This thread covers a minibinder against coenzyme PQQ synthesis protein D (PqqD) from Pedobacter sp. BAL39.

Target sequence: MDKIQLSTLIERNPEIMATAIDGEFVMMSIETGKYYGLNNIGSRIWELIEKKSDVTSICHQLTEEYNVIEDECNQQVIELLEQMKAQNIINTY

Starting binder, the first incumbent: NNLFSFFSGKGGKGKLVFYDFLKGTPEEYRELLKELMMMVFFLLEKYKDDPEKFKIVKDIMEDLLDPKKTSRKNLEKYRKRLEKLAQ

The two are predicted to dock like this:
């Protein structure tokens, strides 16, 4: 499987149901019967990919909202997106 | 300050957490449980601005995620409650 890079386009998998509870998203795959939770930063990433977005854009927005260095943001965002991709929560292009 | 706010450290929030809500549920009830969870997600979104009904649906969700509460009797009870909330 191709690794996620800064130019990779990220899109929500429409088969995932999601809703916010106390400002943090919970998600469910009807197909697999798995339930997922995101923390506040992960939930913000979920909001940012409401429309298909590249990793660079996601990270840039996060560096505007949080006190984090761009390289650290890139690394940690990619790590989370890889976990979400592995669970088929997102599609990558 | 908030230098540590991006992703929490060990034991904190900041990662994808998953749970297999069908594990431990007899195969004969799994389709019903999936249907009920679909209704839960729909109703949580429907009642996001109604705190009383949102809490009722959220409490049902927590019960549905507890394998000790997913007996056939309980699942039929929750179905009736969710159907009434969906009207």
């Amino acid at each position: 499987m191709d690794k996620i890079q800064l130019s990779t386009l990220i899109e929500r998998n429409p088969e995932i149901m999601a809703t916010a509870i106390d400002g943090e998203f919970v998600m469910m795959s009807i197909e697999t019967g798995k339930y997922y939770g995101l923390n506040n930063i992960g939930s913000r990433i979920w909001e940012l990919i409401e429309k298909k977005s590249d990793v660079t854009s996601i990270c840039h927005q996060l560096t505007e909202e949080y006190n984090v260095i761009e390289d650290e943001c890139n690394q940690q965002v990619i790590e989370l997106l890889e976990q979400m991709k592995a669970q088929n929560i997102i599609n990558t292009y | 300050n908030n230098l540590f706010s991006f992703f929490s450290g060990k034991g904190g929030k900041g990662k994808l957490v998953f749970y297999d809500f069908l594990k431990g549920t007899p195969e004969e009830y799994r389709e019903l449980l999936k249907e009920l969870m679909m209704m839960v997600f729909f109703l949580l979104e429907k009642y996001k601005d109604d705190p009383e009904k949102f809490k009722i649906v959220k409490d049902i969700m927590e019960d549905l995620l507890d394998p000790k509460k997913t007996s056939r009797k309980n699942l039929e009870k929750y179905r009736k409650r969710l159907e009434k909330l969906a009207q």

Everything below is computed: the structures are models, and whether a mutant counts as better or worse rests on a predicted interface score, not a lab assay.

### Mutant 1: F6L + K34Y + F41Y + E45R

In the incumbent, binder F6 sits in a loop against target I41, L62, Y66, V68 and C73. The other three positions are on helix 1: K34 is only loosely near target I30 and E31, F41 covers M17, A18, T19, V26, M27, M28 and Y35, and E45 hydrogen-bonds to T19.

This mutant is expected to be a much weaker binder, so the incumbent stays. The model gives no trustworthy placement for it, so its new contacts can't be read. One plausible factor is F41Y, which adds a polar hydroxyl where the surroundings are mostly nonpolar.

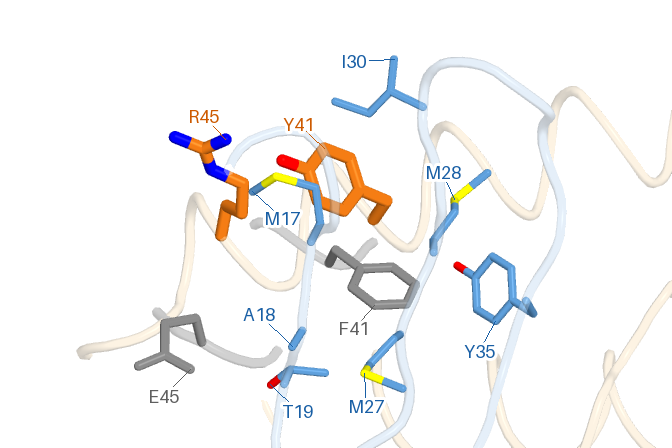
Close-up of F41Y and E45R, with the old side chains gray, the new ones orange and target residues including M17, T19, M28 and Y35 blue. The close-ups each come from a single predicted structure, whose polar contacts are dashed; some don't hold up in repeat predictions, and the text doesn't count them.

### Mutant 2: F18E + M38K + M39I + F54R

Binder F18, on strand 1, packs against target Y36. On helix 1, M38 touches M17 and I30, while M39 has no lasting contact. F54, on helix 2, rests on I21.

Predicted affinity is essentially unchanged, and the incumbent is kept. E18 still touches Y36 and adds a salt bridge with target K34, a natural match of opposite charges. K38 keeps both of the old contacts, I39 still has none, and R54 trades I21 for a side-chain hydrogen bond to the backbone of A20. Elsewhere, F41 loses Y35 and M61 loses I21, so the gains may simply be offset.

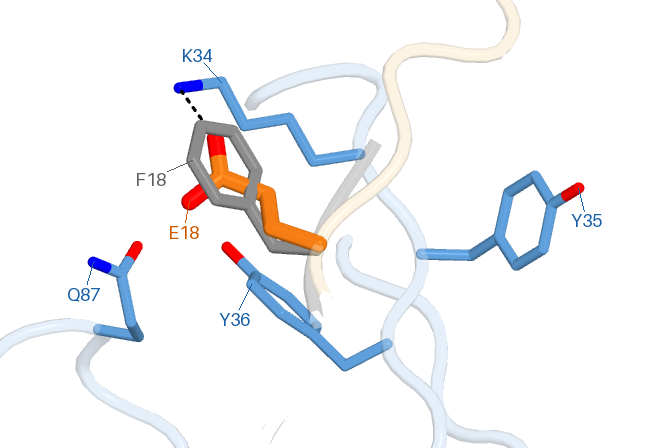
Close-up of F18E with target residues K34, Y35, Y36 and Q87.

### Mutant 3: L16I + F41M

Binder L16, on strand 1, packs against target Y36, L38, Q83, M84 and I89. F41 is the helix 1 residue with the broad contact surface described above.

The pair is predicted to impair binding, and the incumbent stands. I16 keeps most of its neighbors, exchanging I89 for L80. M41 holds everything except Y35, and L22 loses G33. Methionine has no aromatic ring, which may make it a poorer partner for this patch.

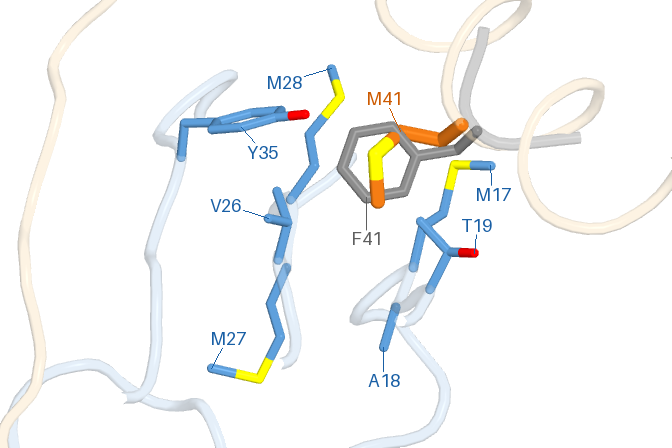
Close-up of F41M with target residues M17, A18, T19, V26, M27, M28 and Y35.

### Mutant 4: F6W + V17H + Y19F + E45Y

F6 still packs on the I41, L62, Y66, V68 and C73 patch. V17 and Y19, both on strand 1, pair through their backbones with target G37 and Y35. E45 bonds to T19.

Predicted affinity decreases, so nothing carries forward. W6 finds no lasting contact, while H17 and F19 keep their backbone pairing. Y45 only grazes T19; without the acid group, the hydrogen bond is gone, which may contribute. New contacts from K13 to Q76 and E79, and from K15 to N39, evidently don't compensate.

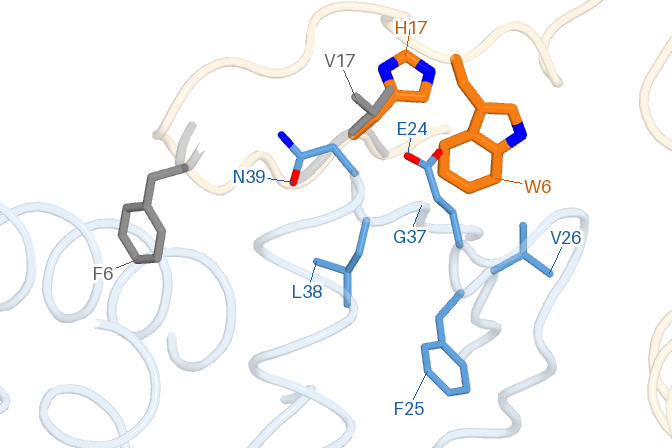
Close-up of F6W and V17H, the old binder laid onto the new pose, with target residues including F25, V26, G37 and N39.

### Mutant 5: F7Y + Y19F + L22M + M38I

Binder F7, in a loop, packs on target I41, Q76 and L80. Y19 pairs with Y35 through the backbone, L22 sits on G33, and M38 touches M17 and I30.

This mutant is expected to bind about as well as the incumbent, which remains in place. Y7 is left with a faint touch on N39, and M22 has a looser hold on G33. F19 keeps its backbone bond and also packs on Y35, while I38 contacts M17 and M28. These modest losses and gains may cancel out.

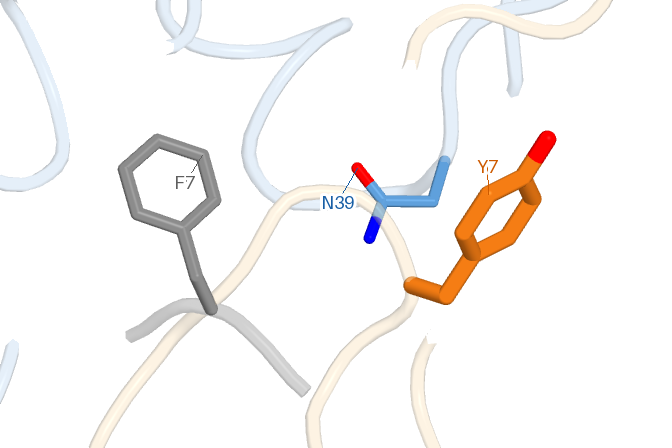
Close-up of F7Y, the old binder laid onto the new pose, with target residue N39.

### Mutant 6: Y19Q + D20A

Both positions are on strand 1. Y19 makes the backbone pairing with target Y35, and D20 lies loosely beside G33 and K34.

The swap pair is predicted to impair binding severely, and the incumbent survives. With no dependable pose, the contacts can't explain the drop. D20A does remove a negative charge near the positive target K34, which may be part of it.

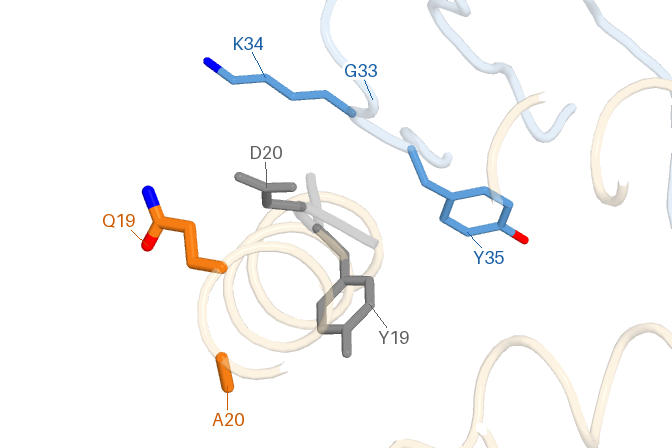
Close-up of Y19Q and D20A, the mutant laid onto the earlier design's pose, with target residues G33, K34 and Y35.

### Mutant 7: L16H + M38V

L16 packs on target Y36, L38, Q83, M84 and I89, and M38 on M17 and I30.

Affinity is expected to fall, so the incumbent is unchanged. V38 keeps both contacts of the old methionine. H16 retains L38 and picks up L80, but loses the rest. Histidine is more polar than leucine, which probably suits this largely nonpolar pocket less well.

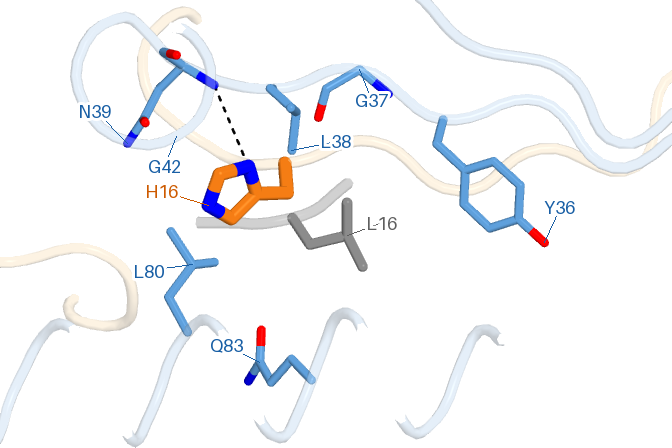
Close-up of L16H with target residues including Y36, L38, L80 and Q83.

### Mutant 8: K34Y + E45D

Binder K34 hovers near target I30 and E31, and E45 hydrogen-bonds to T19.

This is expected to be a weaker binder, and the incumbent holds. Y34 looks productive, with a side-chain hydrogen bond to the backbone of I30 and packing on G33. D45, however, has no lasting contact; aspartate is shorter than glutamate and may not reach T19. K13 and K15 gain Q76 and N39, while F21 loses target K34 and L22 loses G33.

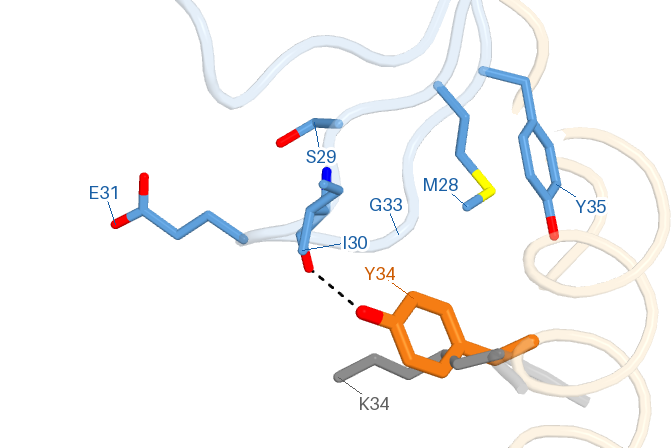
Close-up of K34Y with target residues including M28, I30, E31 and G33.

### Mutant 9: L16M + F21W + L22F + L65Y

L16 has its five-residue pocket. In the loop after strand 1, F21 packs on target M28, G33 and K34 and pairs with G33 through the backbone, while L22 also touches G33. L65, on helix 2, packs on Y35.

Predicted affinity decreases, leaving the incumbent as it was. M16 keeps the whole pocket and adds Q87, and F22 stays on G33. But W21 now contacts only Y35, and Y65 has nothing steady. M38 also loses I30, and E45 loses T19. These losses probably outweigh K13's new salt bridge with E79 and K15's contact with N39.

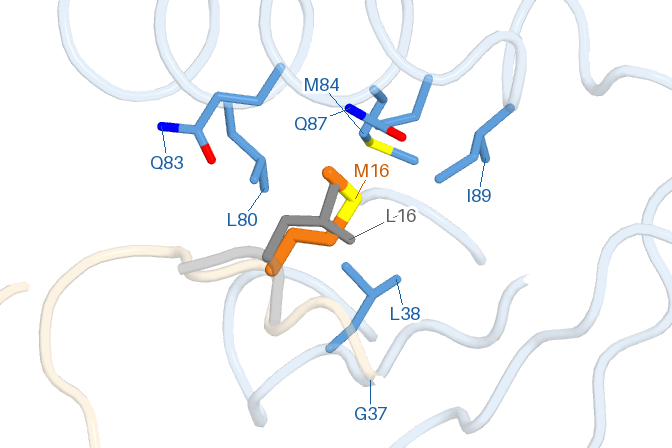
Close-up of L16M with target residues including L38, Q83, M84, Q87 and I89.

### Mutant 10: K15L + F41L

Binder K15, in the loop before strand 1, is loosely near target G37, N39 and Q83. F41 covers its usual patch from M17 to Y35.

The mutant is predicted to bind far more weakly, so the incumbent is retained. No reliable pose is available to show why. Leucine, like the methionine tried at 41, lacks an aromatic ring, which may matter here.

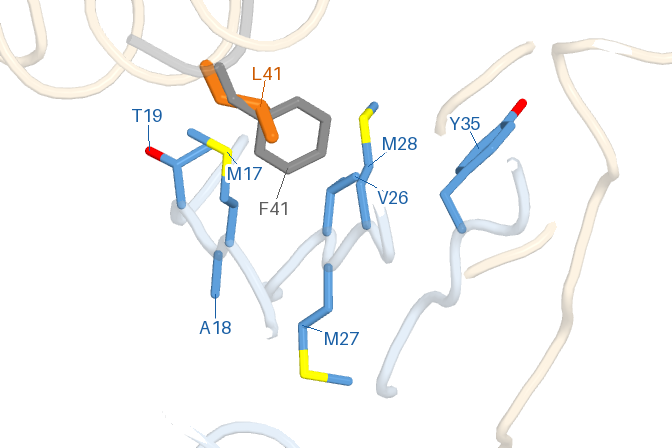
Close-up of F41L with target residues M17, A18, T19, V26, M27, M28 and Y35.

### Mutant 11: K15Y + F18E

K15 has only those loose contacts, and F18 packs on target Y36.

This pair is expected to enhance affinity, and it becomes the new incumbent. Y15 packs on N39 and hydrogen-bonds to it through the backbone. E18 keeps Y36, forms a salt bridge with target K34 and hydrogen-bonds to Q87. Opposite charges plausibly help at 18, but the two swaps came together, and F18E brought no net gain in its earlier company.

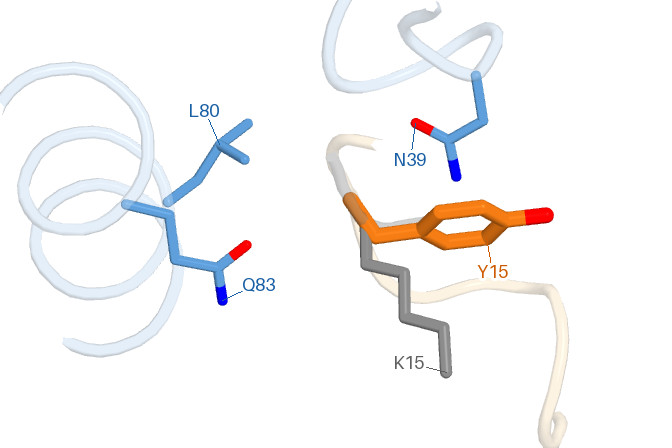
Close-up of K15Y with target residues N39, L80 and Q83.

### Mutant 12: F6R + V17G + F42Y + M61L

In the new incumbent, F6 packs on target I41, Y66 and V68, and V17 pairs with G37 through the backbone. F42, on helix 1, brushes M17, and M61, on helix 2, packs on I21.

The four swaps are predicted to improve binding again, and all carry forward. R6 has no lasting contact, G17 keeps its backbone pairing, Y42 still brushes M17, and L61 moves to Y35. Nearby, G14 pairs with N39 through the backbone and Y15 packs on Y36 and Q83, replacing backbone bonds from K13 and Y15 to N39. A charged arginine tolerates water better than an exposed phenylalanine would, which may help at 6; no single swap can be credited.

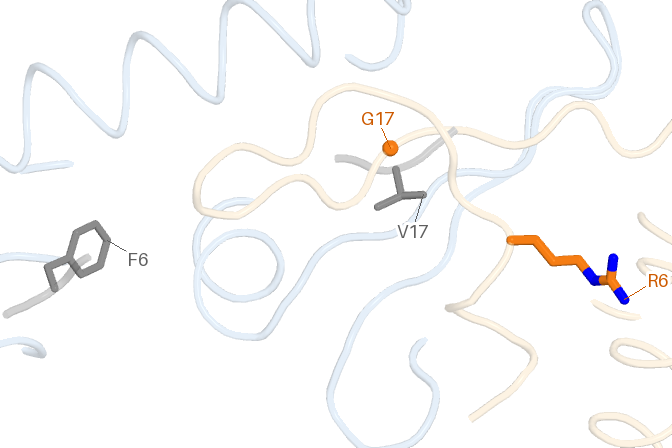
Close-up of F6R and V17G, the old binder laid onto the new pose, with no target residue close enough to be drawn.

### Mutant 13: Y15L + M38L + L44F + E45W

Y15 now packs on target Y36, L38 and Q83. On helix 1, M38 touches M17 and I30, L44 packs on T19, and E45 hydrogen-bonds to T19.

Binding is predicted to weaken, so the incumbent stays. L15 loses Y36, binder L38 loses M17, and W45 has no steady contact. F44 does gain I21, and G12 and K13 form backbone bonds to Q83 and N39. Against that, G17 loses its pairing with G37, binder K34 its bond to I30, and F41 its contact with Y35. Losing the acid group at 45 may again contribute.

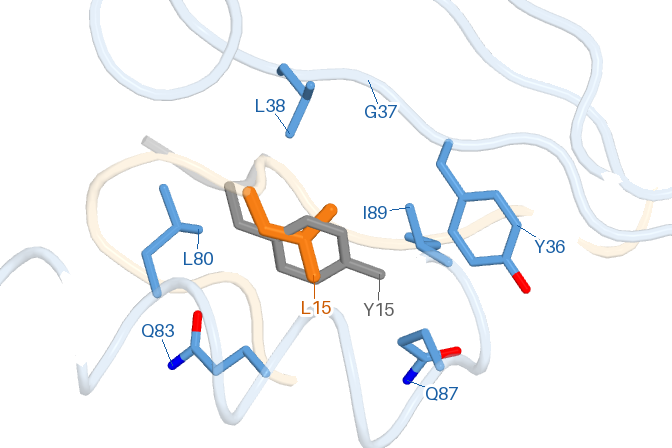
Close-up of Y15L with target residues including Y36, L38, L80 and Q83.

### Mutant 14: F7Y + K13H + G14L + L65A

In this incumbent, F7 packs on target Y35, Y36 and G37. K13 grazes L80, G14 pairs with N39 through the backbone, and L65 packs on Y35.

Predicted affinity drops sharply, and the incumbent is kept. Y7 has no steady contact, although A65 stays on Y35 and H13 gains a backbone bond to N39. L14 packs on I41, Q76, V77 and L80 but gives up the backbone pairing. Y15 loses Y36 and Q83, and L16 trades its backbone bond with G37 for packing on Y36, Q83 and M84. Leucine's bulk in place of glycine may disturb this loop.

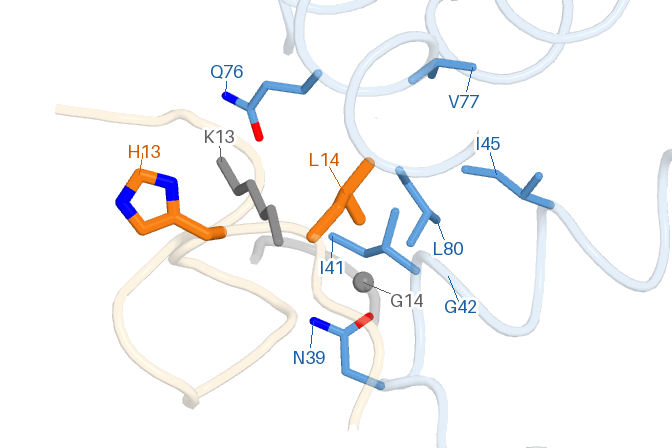
Close-up of G14L and K13H with target residues including N39, I41, Q76, V77 and L80.

### Mutant 15: F7I + Y42G + L44R + F54L

F7 sits on target Y35, Y36 and G37, Y42 brushes M17, L44 packs on T19, and F54 packs on I21.

This mutant is expected to be a far weaker binder, so none of it is adopted. R44 looks good in isolation: it touches T19 and I21 and its side chain bonds to the backbone of A20. G42 still brushes M17. But I7 only brushes N39, L54 has no steady contact, G14 loses its pairing with N39, and Y15 loses Y36 and Q83. Those losses probably outweigh L16's new packing on Q83 and I89 and E18's bond to Q87.

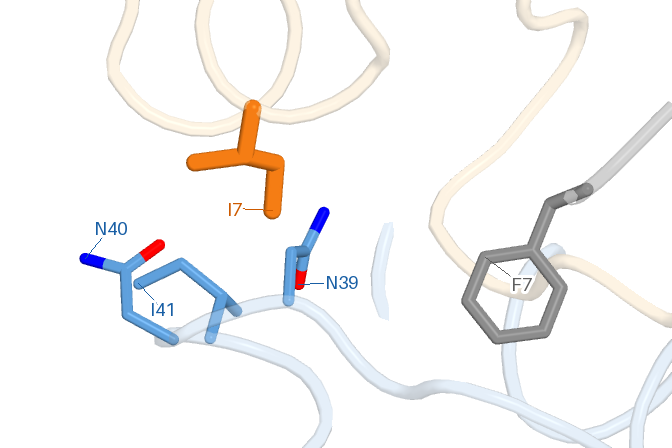
Close-up of F7I, the old binder laid onto the new pose, with target residues N39, N40 and I41.

### Mutant 16: L16I + F21W + F54V + K58R

L16 pairs with target G37 through the backbone and packs on G37, L38 and N39. F21 packs on M28, G33 and K34 and pairs with G33, F54 packs on I21, and K58, on helix 2, forms a salt bridge with D22.

The set is predicted to impair binding badly, and the incumbent stands. Yet I16 keeps its contacts, R58 keeps the salt bridge and adds I21, and W21 adds I30, Y35 and side-chain bonds to the backbone of G33 and K34. The visible losses are V54's contact with I21 and binder K34's bond to I30. They hardly seem enough to explain so large a drop.

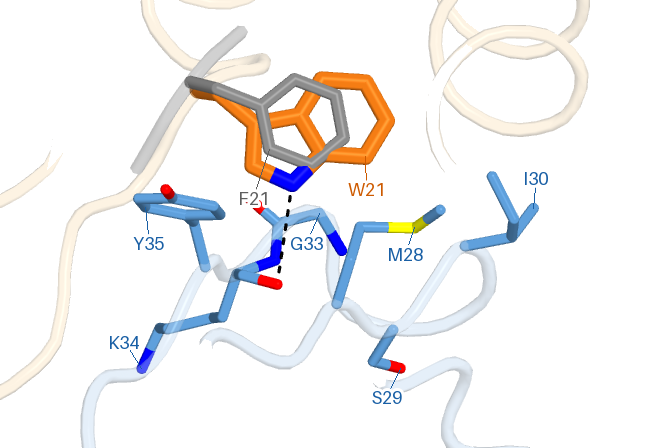
Close-up of F21W with target residues M28, S29, I30, G33, K34 and Y35.

### Where it ends up

The best design overall is mutant 12, which combines K15Y + F18E with F6R + V17G + F42Y + M61L. It is predicted to bind far better than the starting design.

Final sequence: NNLFSRFSGKGGKGYLGEYDFLKGTPEEYRELLKELMMMVFYLLEKYKDDPEKFKIVKDILEDLLDPKKTSRKNLEKYRKRLEKLAQ

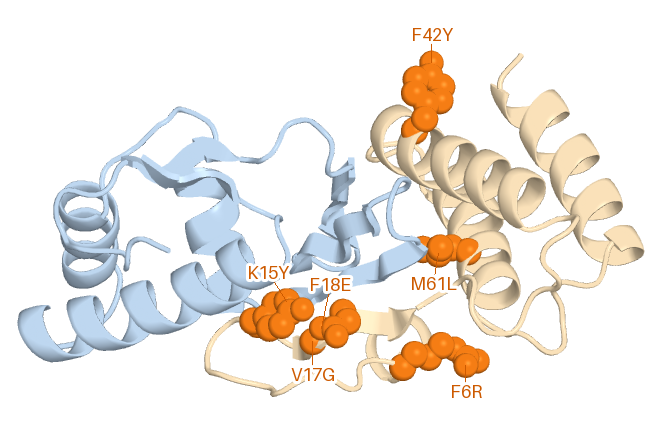
The whole final complex, target pale blue and binder pale orange, with the side chains that differ from the start as orange spheres.

### What this target wants from a binder

The predictions favor a binder strand paired through its backbone with target Y35 and G37, and a helix laid over the patch from M17 to M28. Since swaps always came in groups, treat what follows as leanings.

At 41, keep phenylalanine: tyrosine, methionine and leucine all appeared in losing mutants. At 45, keep glutamate for its bond to T19; arginine, tyrosine, aspartate and tryptophan all fared poorly in company. Leucine is the safest choice at 16, and phenylalanine at 21. Position 38 is more forgiving, with lysine and isoleucine both appearing in neutral mutants.

Tyrosine at 15 and glutamate at 18, near target Y36, arrived together in a winning mutant. Position 6 seems not to need a greasy contact, and 17 accepts glycine, since its backbone does the pairing. Keep an aromatic at 19, where phenylalanine was tolerated in one mutant but glutamine came with a large loss. Be wary of bulk at 14, and of shrinking F54, which covers I21. Above all, a new contact is no guarantee: several mutants gained some and were still predicted to bind worse.